Side-chain swaps in a minibinder against an acyl carrier protein

The target was an acyl carrier protein from Actinomycetes.

Target sequence: MTTTVNETAHLTAQLTATALTELVVSIYRDTLGVADLDEQSDFYEWGGDSLTAFRITARLEEALGAEVPVALVFAYPSPADLADVVHADFVQA

Starting binder sequence: SNLTPEEREELQKRTAMTTAIFEKAFDIMEAEITDPELLKEVKKLRKEYQKEMAAGKKGPDGAEEKVQKKFFKKFKELLKKYRAFLEEKRRQQ

All structures and effects described here were computed, not measured in experiments.

The first mutant, p.Thr18Val, lowered predicted binding relative to the starting design, which served as the reference. In the binder's first helix, Thr18 had only grazed target Ser50 and Leu51, and with valine the complex could not be modelled reliably. Valine is similar in shape to threonine but has a methyl in place of the hydroxyl, so the polar group may have been what suited this spot.

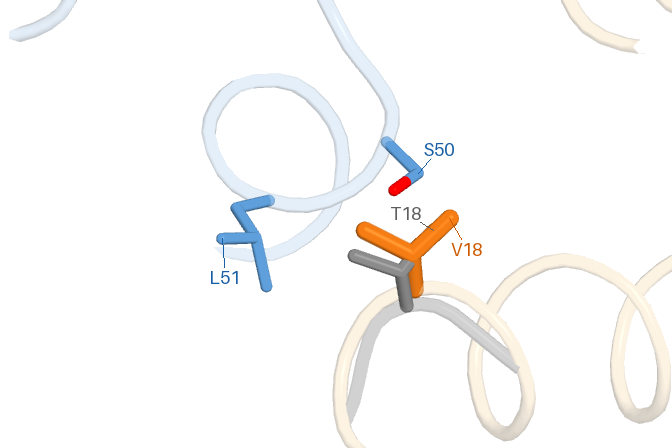
The p.Thr18Val mutant laid onto the reference pose, with the old side chain in gray, the new one in orange, and target Ser50 and Leu51 in blue. Each close-up shows one of several predicted models, with close polar atoms joined by dashes; some don't hold up in repeat predictions, and the text doesn't count them.

The swap p.Leu86Val probably impaired binding, going by the prediction. Leu86, in the binder's third helix, had rested against target Tyr76, whereas the mutant had no dependable placement on the target. Valine is shorter and branches close to the backbone, which could have cost both reach and helix stability.

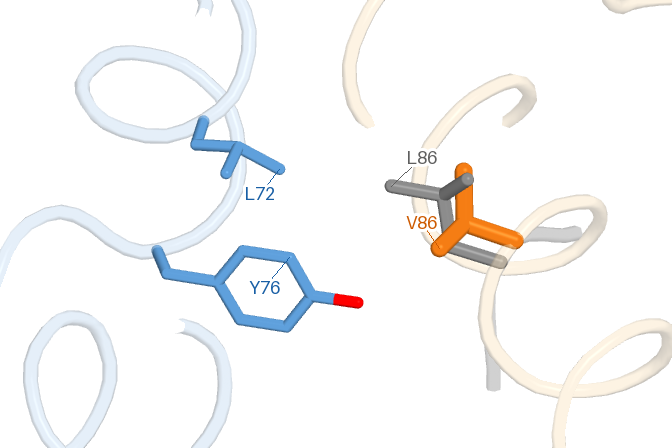
The p.Leu86Val swap beside target Leu72 and Tyr76.

Binding-wise, the p.Leu79Met mutant was predicted to be greatly improved, and it became the reference. This third-helix position lay against target Phe74 both before and after the swap, so the contacts alone did not explain the gain. One possibility is that the unbranched, flexible methionine, with its polarizable sulfur, fitted the aromatic ring more closely than leucine did.

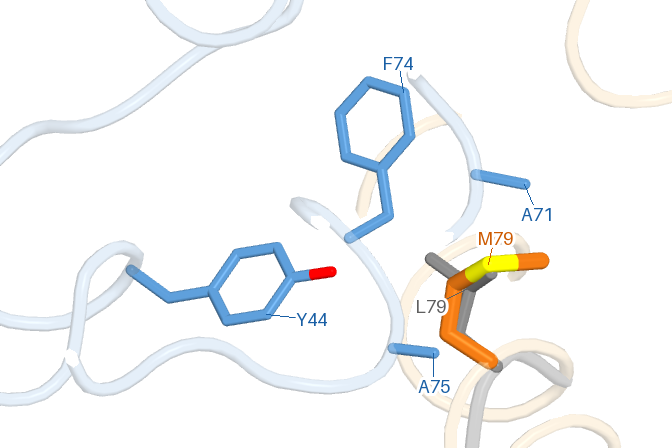
The p.Leu79Met swap with target Tyr44, Ala71, Phe74 and Ala75.

With p.Met79Ala, predicted binding went down from the new reference, so methionine was kept. Alanine still touched target Phe74, but a lone methyl group presumably covered less of the ring than methionine had. Keeping the same partner did not mean keeping the same quality of fit.

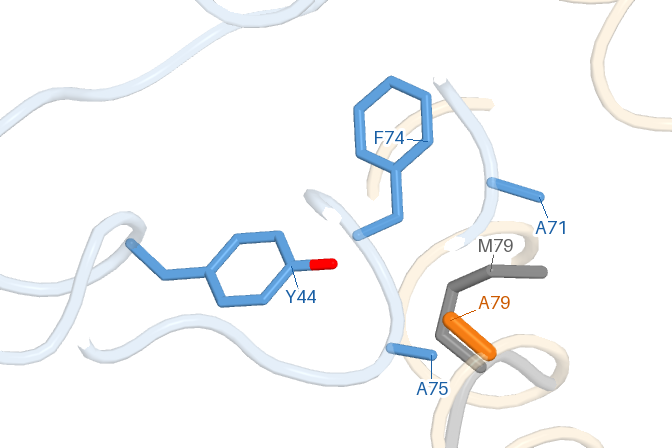
The p.Met79Ala swap with target Tyr44, Ala71, Phe74 and Ala75.

As modelled, p.Glu87Asp probably improved binding, and it was carried forward alongside Met79. Glu87 in the binder's third helix had both leaned on target Tyr76 and formed a hydrogen bond with it, while aspartate retained only the hydrogen bond. The shorter side chain may have delivered the same carboxylate with less flexibility to give up on binding.

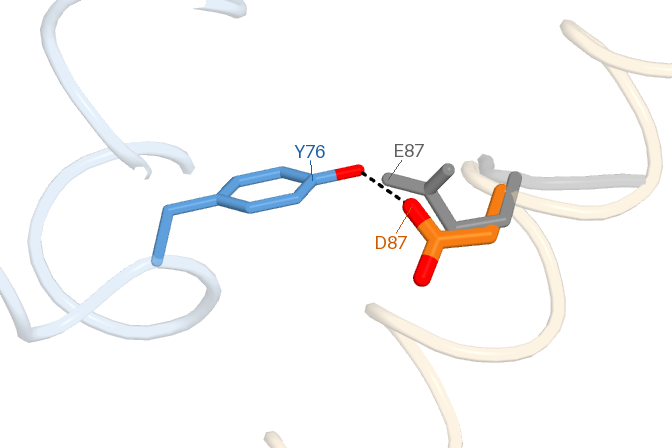
The p.Glu87Asp swap next to target Tyr76.

In terms of predicted binding, the p.Phe72Asp mutant was impaired. Phe72, on the binder's third helix, had lain against target Tyr44, Asp49 and Phe74, and aspartate made no lasting contact with the target. A plausible cost was the introduction of a charged, strongly hydrated group near two aromatic rings and the like charge of target Asp49.

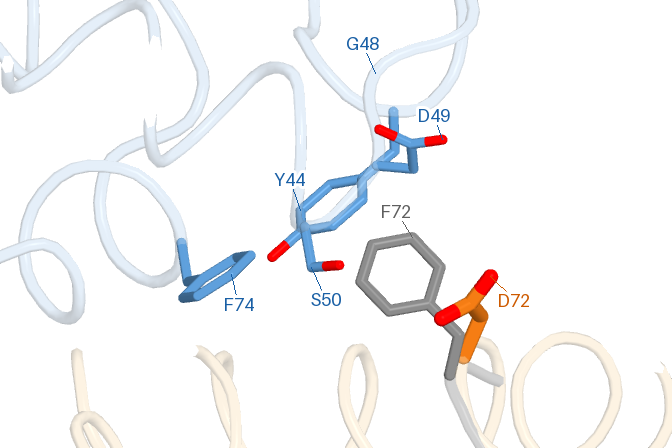
The p.Phe72Asp swap among target Tyr44, Gly48, Asp49, Ser50 and Phe74.

For p.Arg83Pro, computed binding went down sharply. Binder Arg83 had stretched across target Ala75, Tyr76 and Asp81, forming a salt bridge with the last of these, and the mutant gave no trustworthy bound structure. Proline could supply neither the reach nor the charge, and its lack of a backbone amide hydrogen may also have disturbed the third helix.

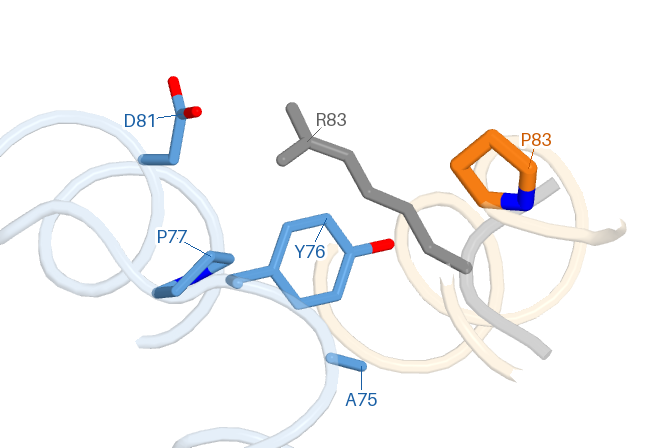
The p.Arg83Pro mutant laid onto the reference pose, with target Ala75, Tyr76, Pro77 and Asp81.

The swap p.Leu86Met probably made little difference to modelled binding, and the reference kept its leucine. Where leucine had sat firmly against target Tyr76, methionine only brushed it. Taken with the valine result, this suggested that the position tolerated a looser contact as long as the hydrophobic residue was reasonably long and comfortable in a helix.

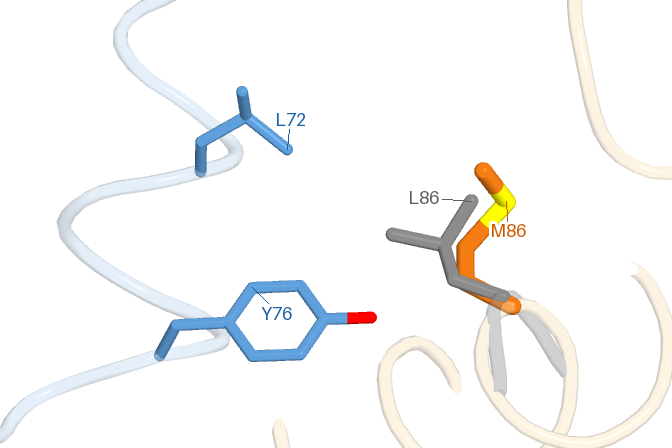
The p.Leu86Met swap beside target Leu72 and Tyr76.

Binding-wise, the p.Met79Tyr mutant was predicted to be severely impaired. Methionine had nestled against target Phe74, but with tyrosine the binder could not be placed with confidence. The rigid ring and its hydroxyl were likely too much for the available space. Across leucine, alanine and tyrosine, the results pointed to a site that favored a side chain both long and pliable.

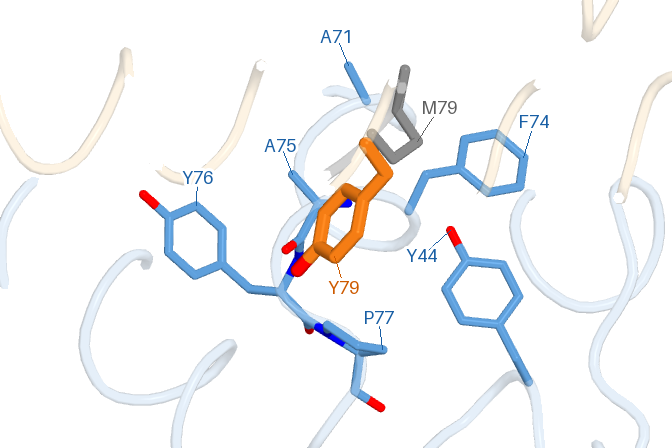
The p.Met79Tyr mutant laid onto the reference pose, with target Tyr44, Ala71, Phe74, Ala75, Tyr76 and Pro77.

With p.Arg83Tyr, predicted binding fell steeply. No reliable arrangement emerged to replace the one in which arginine met target Ala75 and Tyr76 and paired with Asp81. Tyrosine is large and far more compatible with a helix than proline, so the two mutants together implied that arginine's positive charge and slender reach mattered in their own right.

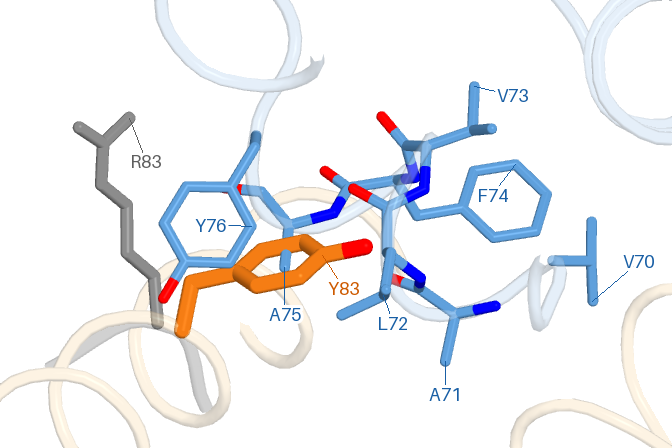
The p.Arg83Tyr mutant laid onto the reference pose, with the target stretch from Val70 to Tyr76.

According to the prediction, p.Gln12Glu probably left binding about where it was, and it was not retained. Neither glutamine nor glutamate at this first-helix position engaged the target in a sustained way. The added negative charge was presumably too far from the interface to matter.

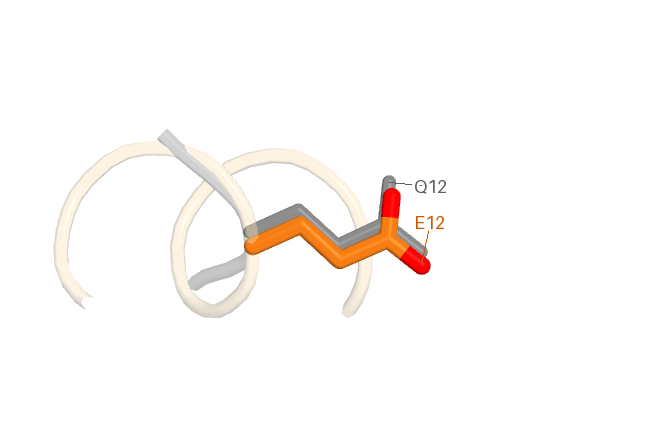
The p.Gln12Glu swap, with no target residue near enough to be drawn.

As for computed binding, the p.Ala25Val mutant was essentially unchanged, and alanine stayed. Ala25 in the binder's first helix had touched target Phe74, and valine reached target Ala71 as well. However, binder Ile28, about a helical turn away, lost its contact with target Pro69. The gain at one position may have been offset by the loss at its neighbor.

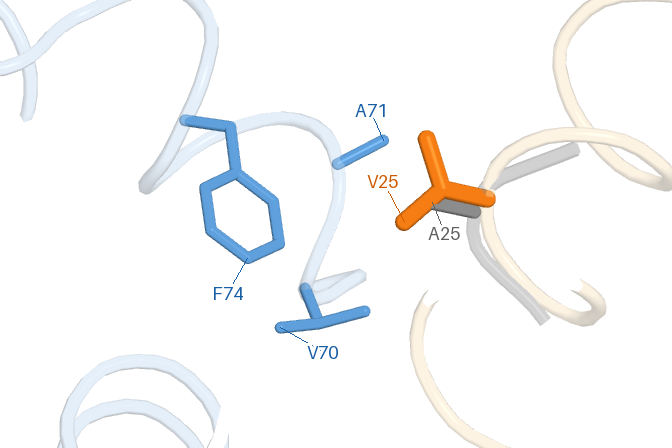
The p.Ala25Val swap facing target Val70, Ala71 and Phe74.

For p.Phe72Arg, predicted binding dropped by a large margin. The phenyl ring's contacts with target Tyr44, Asp49 and Phe74 gave way to hydrogen bonds from arginine to the backbone of target Tyr44 and Gly48. Those bonds may not have repaid the cost of drawing a bulky charged group out of water. Since aspartate had also fared poorly, charge of either sign seemed unwelcome here.

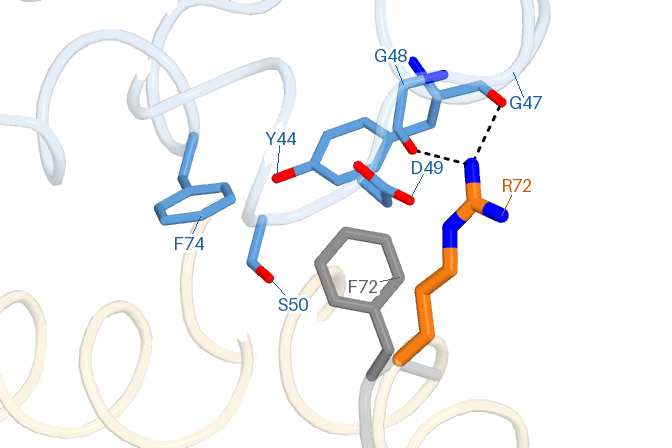
The p.Phe72Arg swap among target Tyr44, Gly47, Gly48, Asp49, Ser50 and Phe74.

The swap p.Asp87Arg probably impaired binding severely, as modelled. Aspartate's hydrogen bond to target Tyr76 was replaced by a glancing contact, and binder Arg83 no longer packed against target Asp81. Position 87 lay between the binder's own Arg83 and Arg90, so another positive charge may have repelled side chains that an acidic residue had helped to hold in place.

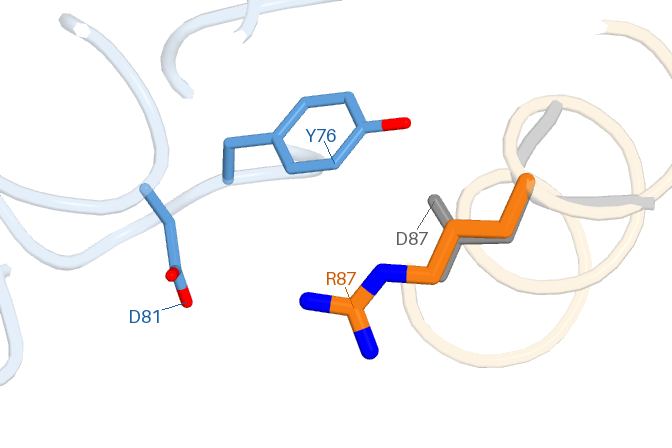
The p.Asp87Arg swap near target Tyr76 and Asp81.

Binding-wise, the p.Arg90Val mutant was computed to be impaired. Near the end of the binder's third helix, Arg90 had formed a hydrogen bond with target Tyr76, lain against target Val85 and made a salt bridge with target Asp89. Valine kept none of these, most likely because it was too short to span the gap and had no polar group to offer.

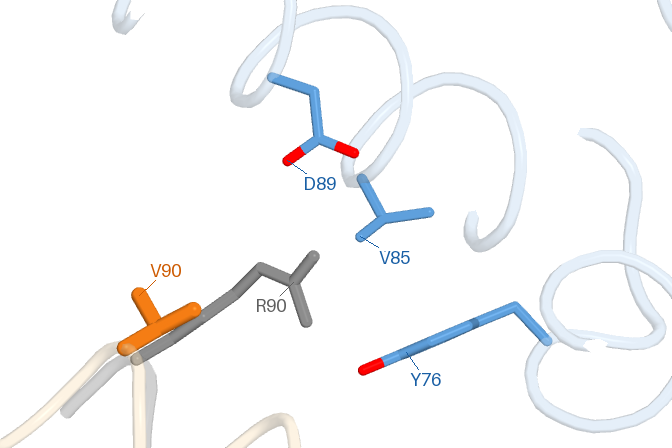
The p.Arg90Val swap with target Tyr76, Val85 and Asp89.

With p.Lys76Leu, predicted binding went down a great deal. Both lysine and leucine at this third-helix position rested on target Tyr44, so the contacts left the result unexplained. Lysine's long, flexible chain or its terminal charge may have suited this acidic target in a way that a branched hydrocarbon could not.

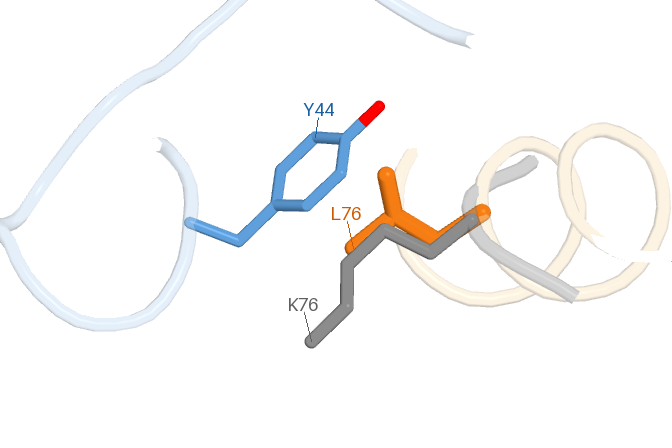
The p.Lys76Leu swap next to target Tyr44.

The swap p.Phe22Tyr probably had no real effect on computed binding, and the reference stood. Either ring at this first-helix position lay against target Ser50, and the added hydroxyl gained no hydrogen bond to the target. Elsewhere, binder Phe72 lost touch with target Phe74, apparently at little cost.

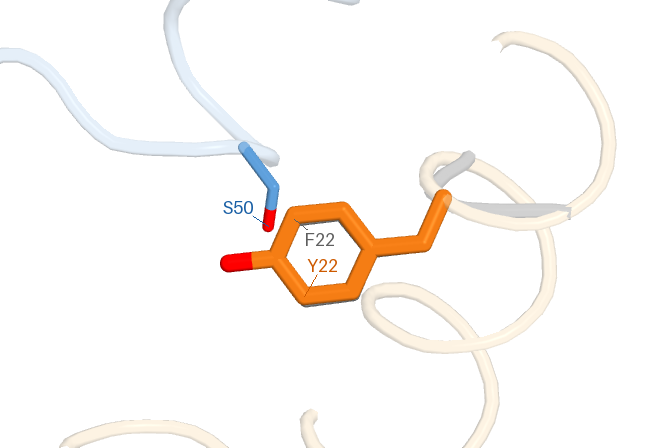
The p.Phe22Tyr swap next to target Ser50.

In terms of predicted binding, the p.Ile28Glu mutant was improved, and it became the reference. Ile28 in the binder's first helix had made nonpolar contacts with target Pro69 and Ala71. Glutamate stayed against Pro69 and formed hydrogen bonds to the backbone of target Val70 and Ala71. Binder Lys24 also gained a contact with target Val70, and binder Ala25 with target Ala71, while binder Tyr82 parted from target Ala75. Backbone amides at the start of a helix are good partners for a carboxylate, and that benefit seemingly outweighed the nearby negative charge of target Glu67.

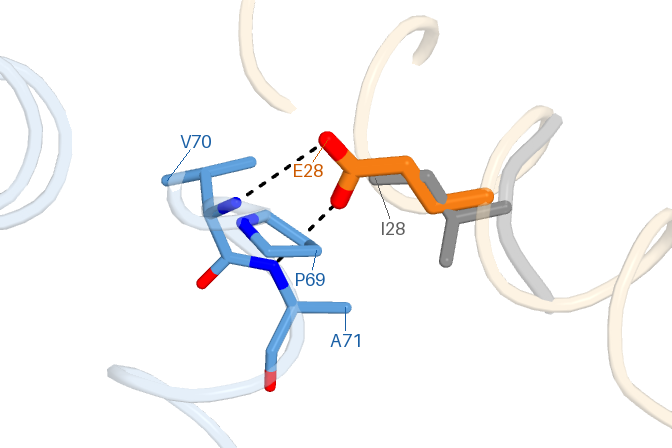
The p.Ile28Glu swap beside target Pro69, Val70 and Ala71.

For p.Phe72Gly, predicted binding stayed roughly put, and phenylalanine was kept. Glycine gave up the ring's contacts with target Tyr44, Asp49 and Phe74 and made no stable ones of its own, so the contacts did not account for the outcome. The result suggested that the ring was dispensable, and that aspartate and arginine had done harm mainly through what they introduced.

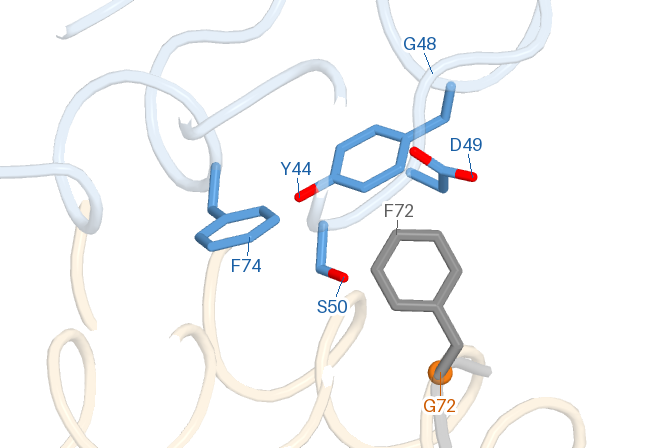
The p.Phe72Gly swap among target Tyr44, Gly48, Asp49, Ser50 and Phe74.

The best design of the series was p.Ile28Glu + p.Leu79Met + p.Glu87Asp. It was predicted to bind far better than the starting design, and its interface was modelled with confidence.

Final binder sequence: SNLTPEEREELQKRTAMTTAIFEKAFDEMEAEITDPELLKEVKKLRKEYQKEMAAGKKGPDGAEEKVQKKFFKKFKELMKKYRAFLDEKRRQQ

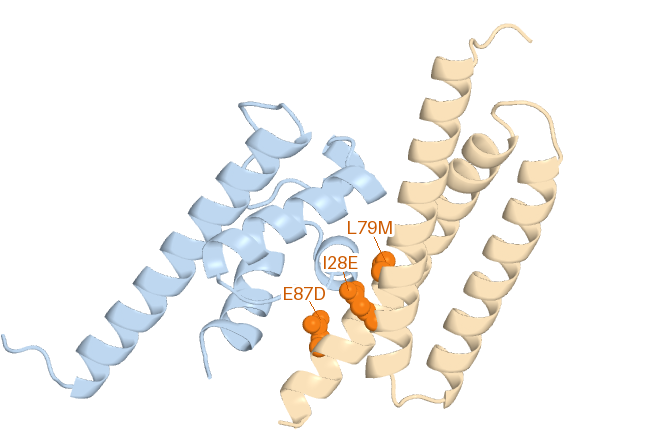
The whole final complex, with the target in pale blue, the binder in pale orange and the side chains of p.Ile28Glu + p.Leu79Met + p.Glu87Asp as orange spheres.

Overall, the predictions favored a binder that surrounded target Phe74 with nonpolar side chains and placed specific polar groups around that patch. Binder Ile21, Ala25, Phe72, Phe75 and Met79 all met the ring, although Ile21 and Phe75 were never varied. Flexible methionine was the best residue tried at position 79. Along the third helix, the preferred residues were Lys76 against target Tyr44, Arg83 and Arg90 paired with target Asp81 and Asp89 respectively, and a short acid at 87 bonded to target Tyr76, with leucine or methionine at 86. In the first helix, the predictions favored glutamate at 28 for the backbone of target Val70 and Ala71, and threonine at 18. In the final model, Thr18 formed a hydrogen bond with target Ser50, and binder Lys24 made a salt bridge with target Glu67.

The binder changes to avoid, by the same predictions, were a tiny or aromatic side chain at 79, loss of either arginine at 83 or 90, a positive charge at 87, leucine at 76, valine at 18 or 86, and either charge at 72. Glutamate at 12, tyrosine at 22, valine at 25 and glycine at 72 were each tolerated but brought no predicted advantage.